Q: The target is a PE domain-containing protein from Glycomyces, possibly a single domain of it: MAGGMQIDPDLLEDIGTKLGALGGEFATIAQDFVATMEGLSEAYGSDETGGLILAIHQDILTAFQECLQDASADIEAGAQTLADIGATTRELDDAVASAFSDILGELGA

The starting minibinder is: LRRMLRRRRRRWRRRARGFRDAARDYERFMRRLHGEPSPDDARAIDLLERQAAIFDRAADLLNI

Structure prediction before any mutation:
């Protein structure tokens, strides 16, 4: 039966690269979100209760900024972890192949 | 490694749902408060939905 667990270091490094790109997209969108929310302060000039509404939005924005930082760090950590695993797996495979070449060379002498 | 990928994939799906739920709650709040979302409110909602999509795309990459 074909299948089971396999670790392809090139696949893991490729996924790590793609996750890094997604992390960059996330950070850009997060910056746009914060800027958009901060701009809403100037839009609340249409009513006399705008100060209360603004205070509520500021509390929500503060909570979201922390959540956005945690989420961005989560993606970045995942990207780095997969890239590291892929690189380490490739280094091990190369070391094994080199050891076999050395053994074969000694037998030819 | 498979267990680590499964746990990250599941966590990232949960984050995607969280951002999508936040977008829906924000839209409901703005409609109750202002009646119609402003262009800036609509953009903020769209950005939250885009953030949810990023986590779903990231989780899809871990389907290996």
């Amino acid at each position: 039966m074909a299948g089971g667990m396999q670790i392809d270091p090139d696949l893991l490094e490729d996924i790590g690269t793609k996750l890094g790109a997604l992390g960059g997209e996330f950070a850009t969108i997060a910056q746009d979100f914060v800027a958009t929310m901060e701009g809403l302060s100037e839009a609340y000039g249409s009513d006399e209760t705008g100060g209360l509404i603004l205070a509520i939005h500021q509390d929500i924005l503060t909570a979201f900024q922390e959540c956005l930082q945690d989420a961005s760090a989560d993606i970045e950590a995942g990207a780095q972890t997969l890239a590291d695993i892929g690189a380490t797996t490739r280094e091990l495979d190369d070391a094994v192949a080199s050891a076999f070449s050395d053994i074969l060379g000694e037998l030819g002498a | 490694l498979r267990r680590m990928l499964r746990r990250r994939r599941r966590r990232w799906r949960r984050r995607a749902r969280g951002f999508r739920d936040a977008a829906r709650d924000y839209e409901r709040f703005m409609r109750r408060l202002h009646g119609e979302p402003s262009p800036d409110d609509a953009r903020a909602i769209d950005l939250l939905e885009r953030q949810a999509a990023i986590f779903d795309r990231a989780a899809d990459l871990l389907n290996i």

A: All structures and outcomes here are computed predictions, not experimental measurements.

Q: The first step is Q51K/L61Y. The binder's Q51 rests against the target's F26 and I29, and its L61 against the target's K18 and L19. What happens?

A: A predicted loss, so the start remains the current lead. Lysine additionally reaches the target's A30, F33 and L68, and tyrosine its L22. Putting a charge among nonpolar side chains may be costly, though either substitution could be responsible.

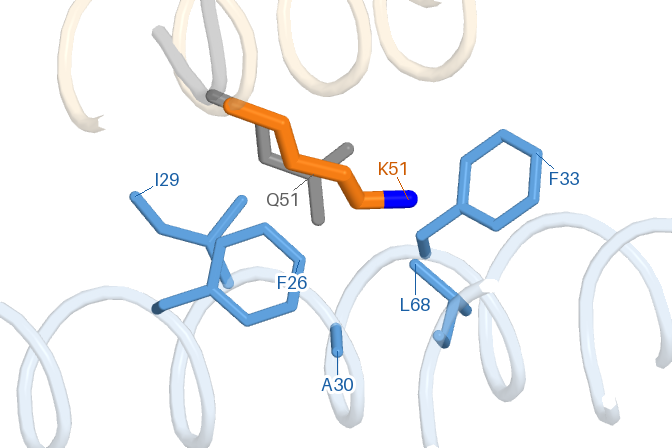
Q51K beside the target's F26, I29, A30, F33 and L68, with the old side chain gray, the new one orange and target residues blue. In every panel, a dashed line is a polar contact in that particular model; a bond that most other predictions lack is treated as absent in the text.

Q: What about L1W/I64Y, at the binder's two ends? L1 touches the target's I7, and I64 its L11 and I15.

A: The pair gives a predicted loss. Both rings keep the same partners, so the contacts leave the result unexplained.

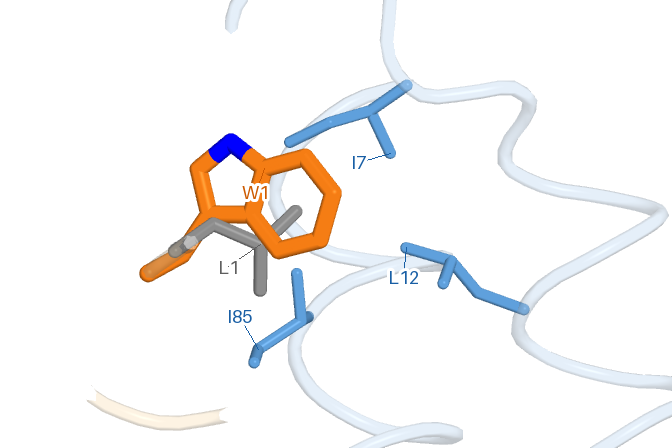
L1W with the target's I7, L12 and I85.

Q: Next is F19M/A58W. F19, in the binder's first helix, lies against the target's F26, L68 and A71. A58, in the second, only grazes the target's L19 and L22.

A: The predicted loss is large. Methionine shifts to the target's F64 and C67, while tryptophan presses against its L19, L22, F26 and I75. The binder's W12 also loses the target's L19 and G78. Bulk at 58 may disturb the fit, but removing the ring at 19 could matter as much.

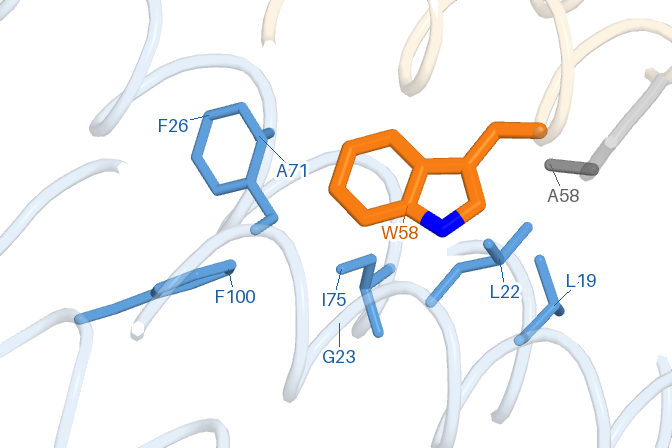
A58W among the target's L19, L22, F26 and I75.

Q: And Q51A alone, shortening the binder side chain that meets the target's F26 and I29?

A: The prediction is essentially unchanged, and the substitution is not kept. Alanine touches only the target's F26, which suggests that glutamine's extra reach adds little here.

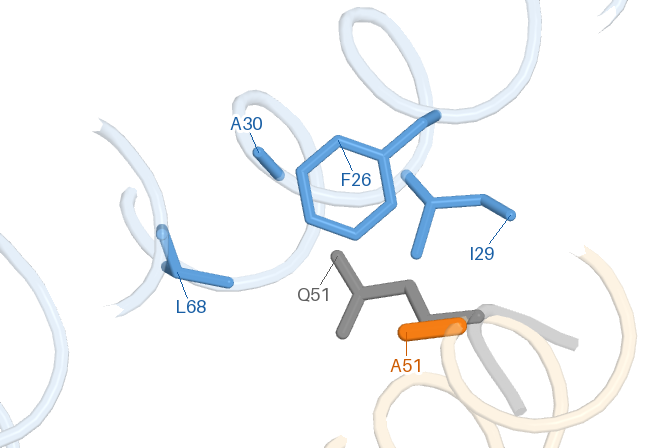
Q51A near the target's F26, I29, A30 and L68.

Q: The binder's R50 leans on the target's I29. How does R50Y fare?

A: It comes out about level, so the start is still the current lead. Tyrosine keeps the target's I29 and adds contact and a hydrogen bond with its E25. That bond may bring little because water competes for such partners.

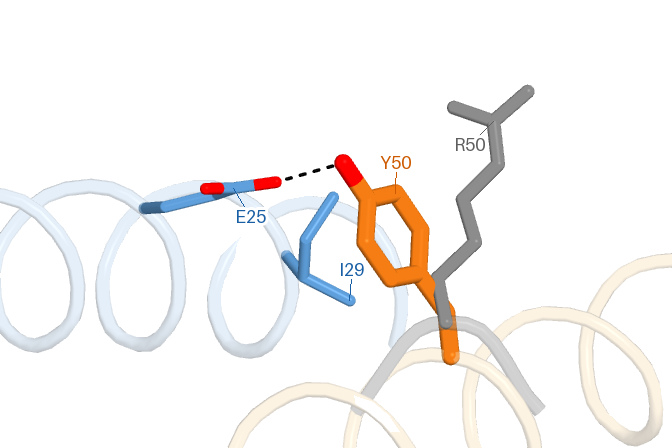
R50Y with the target's E25 and I29.

Q: Now A22G/L47D. The binder's A22 touches the target's F64, and L47, in the second helix, sits against the target's I29, D32 and F33.

A: This is a predicted gain, and it becomes the current lead. Glycine hardly reaches the target's F64. Aspartate stays against the target's I29 and F33 and hydrogen-bonds to the F33 backbone. Elsewhere, the binder's R2, L33 and Q51 pick up the target's I7, I56 and L68, respectively. The new bond may help seat the helix, but this step cannot divide the credit.

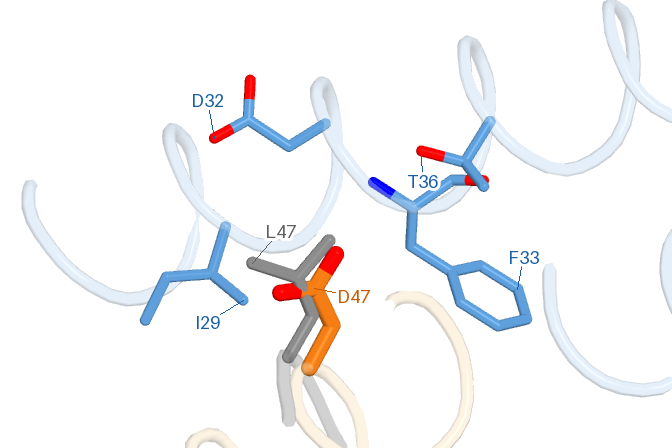
L47D beside the target's I29, D32, F33 and T36.

Q: On that design, what does R15W/I54K do? The binder's R15 touches the target's A71 and forms a salt bridge with its D74. The binder's I54 nestles against the target's L22, E25 and F26.

A: It brings a large predicted loss. No reliable bound arrangement emerges, so there are no new contacts to describe. Giving up the salt bridge and placing a charge on a largely nonpolar patch are both plausible causes.

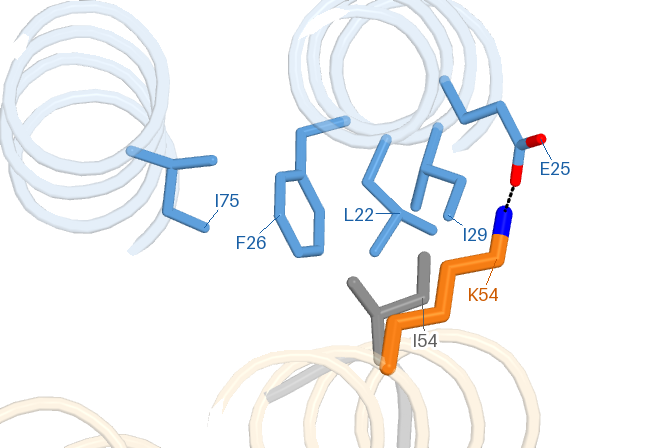
I54K with the target's L22, E25, F26, I29 and I75.

Q: Then R8S/A58E. The binder's R8 also forms a salt bridge with the target's D74, while A58 just brushes the target's L19, L22 and I75.

A: The result is a large predicted loss. Serine makes no lasting contact, and glutamate pushes against the target's L19, L22 and I75. Burying a carboxylate there is probably expensive, although serine may share the blame.

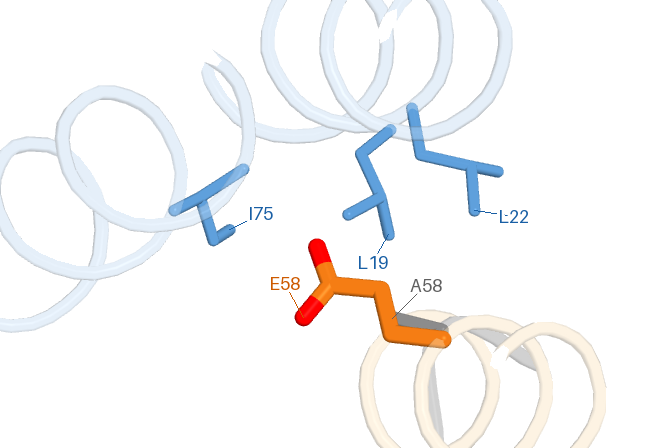
A58E against the target's L19, L22 and I75.

Q: In the current lead, the binder's Q51 touches the target's F26, I29 and L68 and hydrogen-bonds to the F26 backbone. What about Q51L?

A: There is no real predicted change, and glutamine stays. Leucine holds the target's F26 and I29 without the bond or the L68 contact. The bond seems dispensable, perhaps offset by leucine's nonpolar surface.

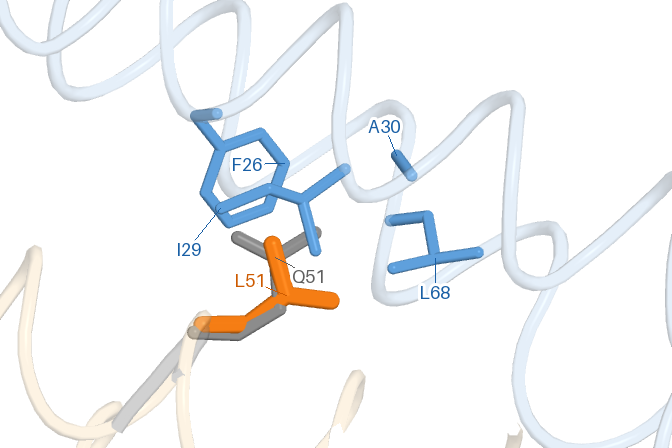
Q51L near the target's F26, I29, A30 and L68.

Q: D41Q/A44L alters the early part of the binder's second helix. D41 touches the target's L40 and hydrogen-bonds to its Y44 and H57. The binder's A44 meets the target's F33.

A: Together they produce a predicted loss. Glutamine keeps the target's L40 and Y44 but drops the bond to H57, while leucine spreads across the target's F33, T36, M37 and L40. The binder's Y26 loses the target's M37, so crowding is one possibility and the altered hydrogen bonding another.

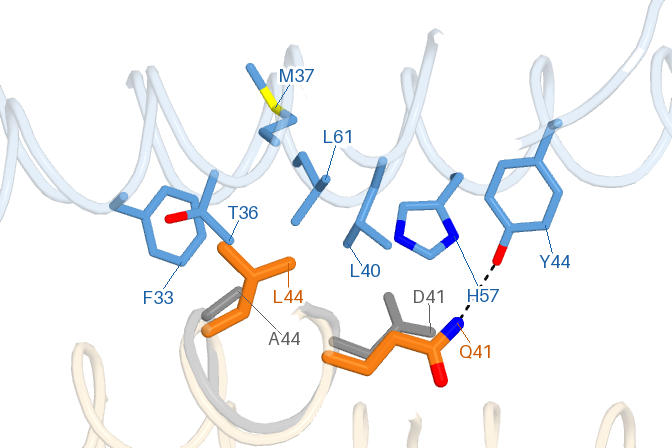
D41Q and A44L with the target's F33, T36, M37, L40, Y44 and H57.

Q: The binder's C-terminal I64 now contacts the target's I7, L11 and I15. What comes of I64K?

A: A predicted loss. Of those target residues, lysine retains only L11. This hydrophobic patch probably prefers a compact nonpolar side chain to a flexible, charged one.

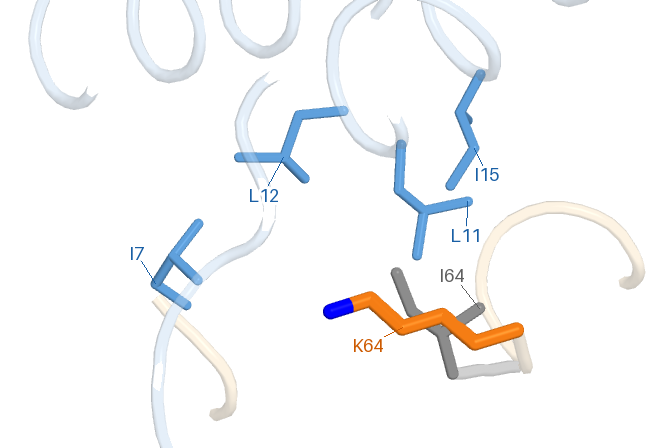
I64K beside the target's I7, L11, L12 and I15.

Q: How about Y26V/Q51F? The binder's Y26 lies on the target's M37 and I60, and its Q51 meets the target's F26, I29 and L68, with the backbone bond to F26.

A: The prediction holds roughly steady, and neither is carried forward. Valine touches the target's F64 instead. Phenylalanine gives up the bond but adds the target's A30 and F33. Both may be neutral, or their effects may cancel.

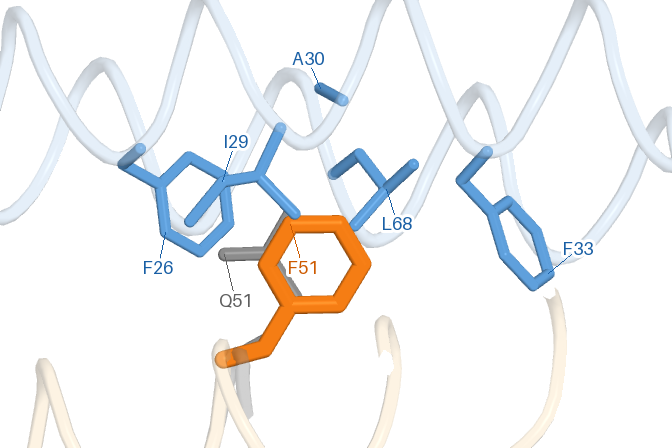
Q51F among the target's F26, I29, A30, F33 and L68.

Q: Consider L5D/R15Y. The binder's L5 rests on the target's L82, and its R15 meets the target's A71 and pairs with D74.

A: That step is a predicted loss. Aspartate all but leaves the target's L82. Tyrosine keeps the target's A71 and D74, with a hydrogen bond replacing the salt bridge. Weaker hydrophobic contact, the missing charge pair or both could account for it.

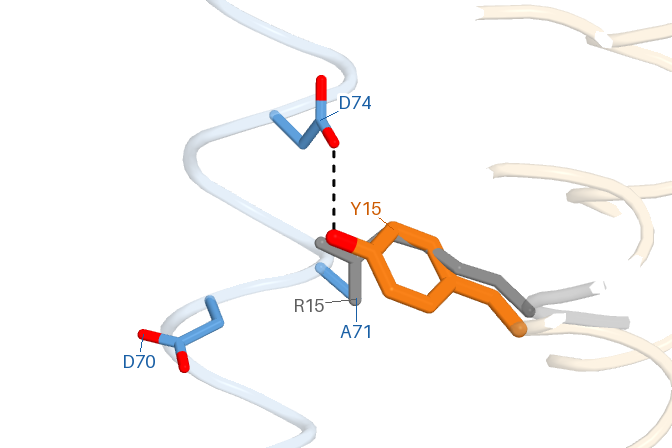
R15Y with the target's D70, A71 and D74.

Q: And L1Y by itself? The binder's L1 currently touches the target's I7, L12 and I85.

A: A predicted loss follows. Tyrosine keeps the target's I7 and I85 but not L12, and the binder's R2 slips off the target's I7. A flat ring may fit less well than leucine, consistent with the earlier pair containing L1W.

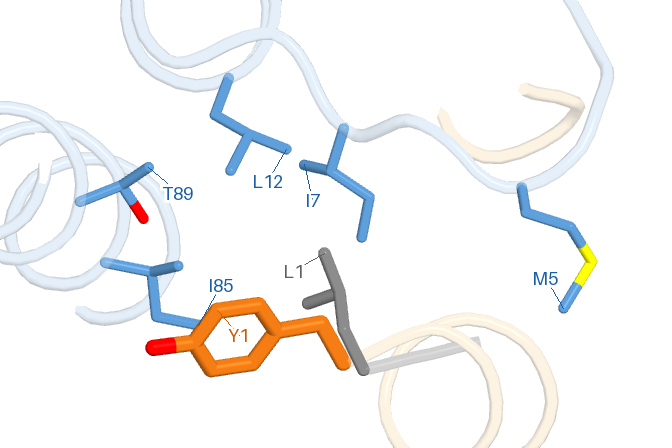
L1Y near the target's I7, L12 and I85.

Q: What does R8M do to the binder, where R8 has its salt bridge with the target's D74?

A: It yields a predicted gain and joins A22G/L47D in the current lead. Methionine trades the bridge for contact with the target's G78, and the binder's M4 gains the target's T81. Glycine leaves room on a helix surface, which a long nonpolar side chain can plausibly cover. The binder's R11 and R15 still pair with the target's D74, so R8's charge may have been redundant.

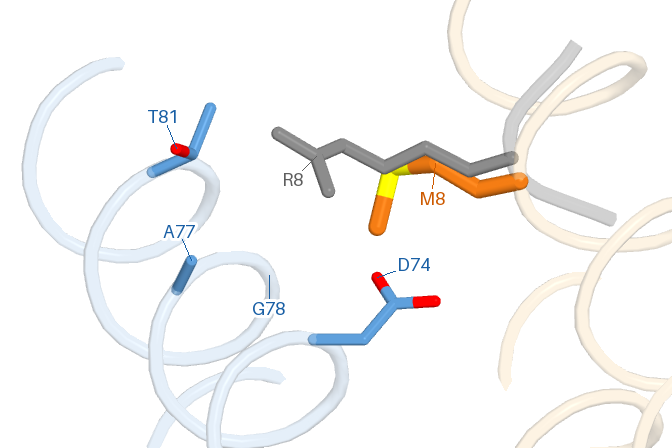
R8M with the target's D74, A77, G78 and T81.

Q: D47L restores the binder's original leucine. D47 touches the target's I29, D32 and F33, with a hydrogen bond to the F33 backbone and its charge close to that of D32.

A: Reverting is a predicted loss. Leucine touches the same residues but cannot make the bond, which may be worth more than the repulsion costs. This isolates aspartate as useful in the current lead, while the contribution of A22G remains unknown.

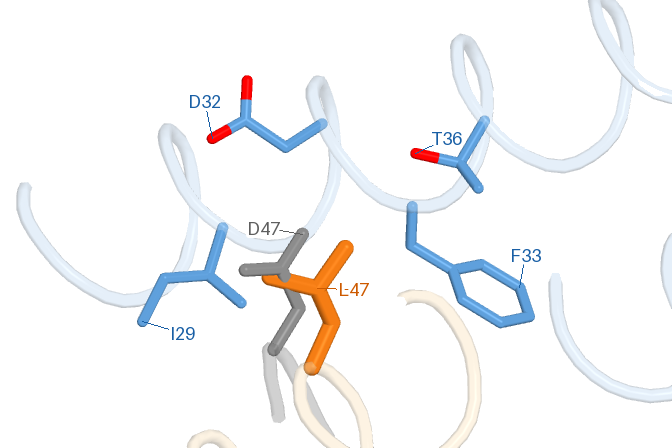
D47L beside the target's I29, D32, F33 and T36.

Q: The binder's L48 sits against the target's F33 and F64. What happens with L48F?

A: The models show a predicted loss. Phenylalanine keeps both partners, but the binder's H34 loses its bond to the target's Y44, and the binder's D41 and A44 lose the target's L40 and M37, respectively. The bigger ring may wedge that end of the interface apart.

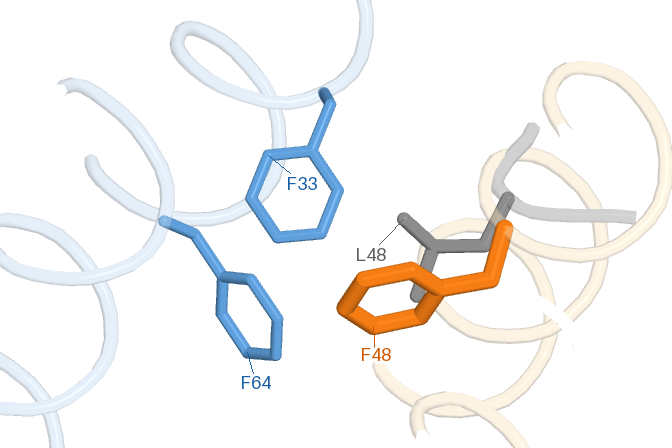
L48F with the target's F33 and F64.

Q: What about Q51Y, replacing the binder glutamine that touches the target's F26, I29 and L68 and bonds to the F26 backbone?

A: Here the predicted loss is large. Tyrosine adds the target's A30 and hydrogen-bonds to the backbone of its I29 and A30, while the binder's F19 and Y26 lose the target's F26 and M37, respectively. Alanine and leucine were tolerated, as was phenylalanine alongside Y26V, so accommodating a ring with a hydroxyl may be what disrupts the packing.

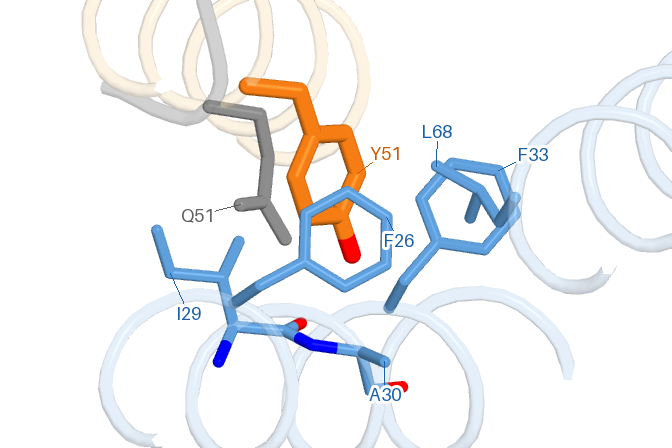
Q51Y among the target's F26, I29, A30, F33 and L68.

Q: L48A/L61S shortens two binder leucines. L48 meets the target's F33 and F64, and L61 its K18 and L19.

A: The pair causes a large predicted loss. Alanine has no consistent contact, and serine only skims the target's I15 and L19. The second helix probably loses hydrophobic support at both sites, in shares this step cannot separate.

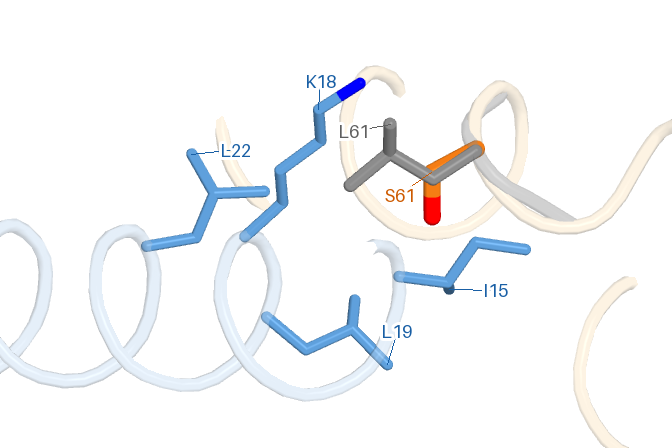
L61S near the target's I15, K18, L19 and L22.

Q: Which design comes out best overall?

A: The one carrying R8M/A22G/L47D, a large predicted gain over the start, with a confidently modelled interface: LRRMLRRMRRRWRRRARGFRDGARDYERFMRRLHGEPSPDDARAIDDLERQAAIFDRAADLLNI

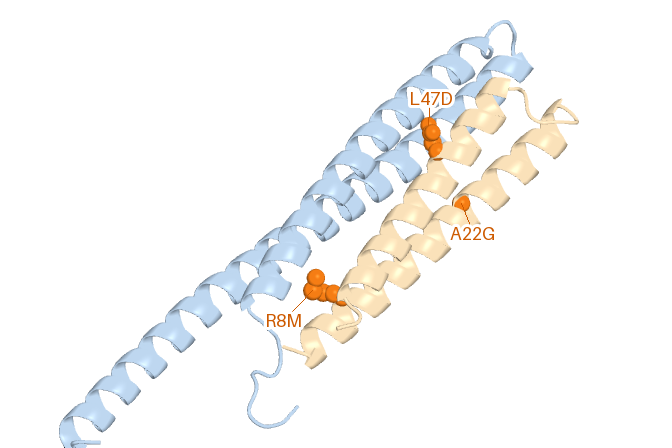
The final complex, with the target pale blue, the binder pale orange and side chains that differ from the start as orange spheres.

Q: So what does this target want from a binder?

A: The predictions favor two helices covering its long hydrophobic face with closely fitting side chains. On the binder, single substitutions support leucine at 1 and isoleucine at 64 near the target's I7, methionine at 8 over its G78, aspartate at 47 by its F33 backbone, and leucine at 48 against its F33 and F64.

Paired substitutions suggest, less firmly, keeping the binder's L5, F19, I54 and L61 nonpolar, positions 44 and 58 small, and R15 paired with the target's D74. The binder's W12 and F55 also sit in the modelled interface but are untested, and positions 50 and 51 allow some variety.

The predictions disfavor tyrosine at binder positions 1 and 51, phenylalanine at 48 and lysine at 64, and probably charges at 54 and 58. A side chain that touches more of the target often fares no better, especially when its neighbors lose their own contacts.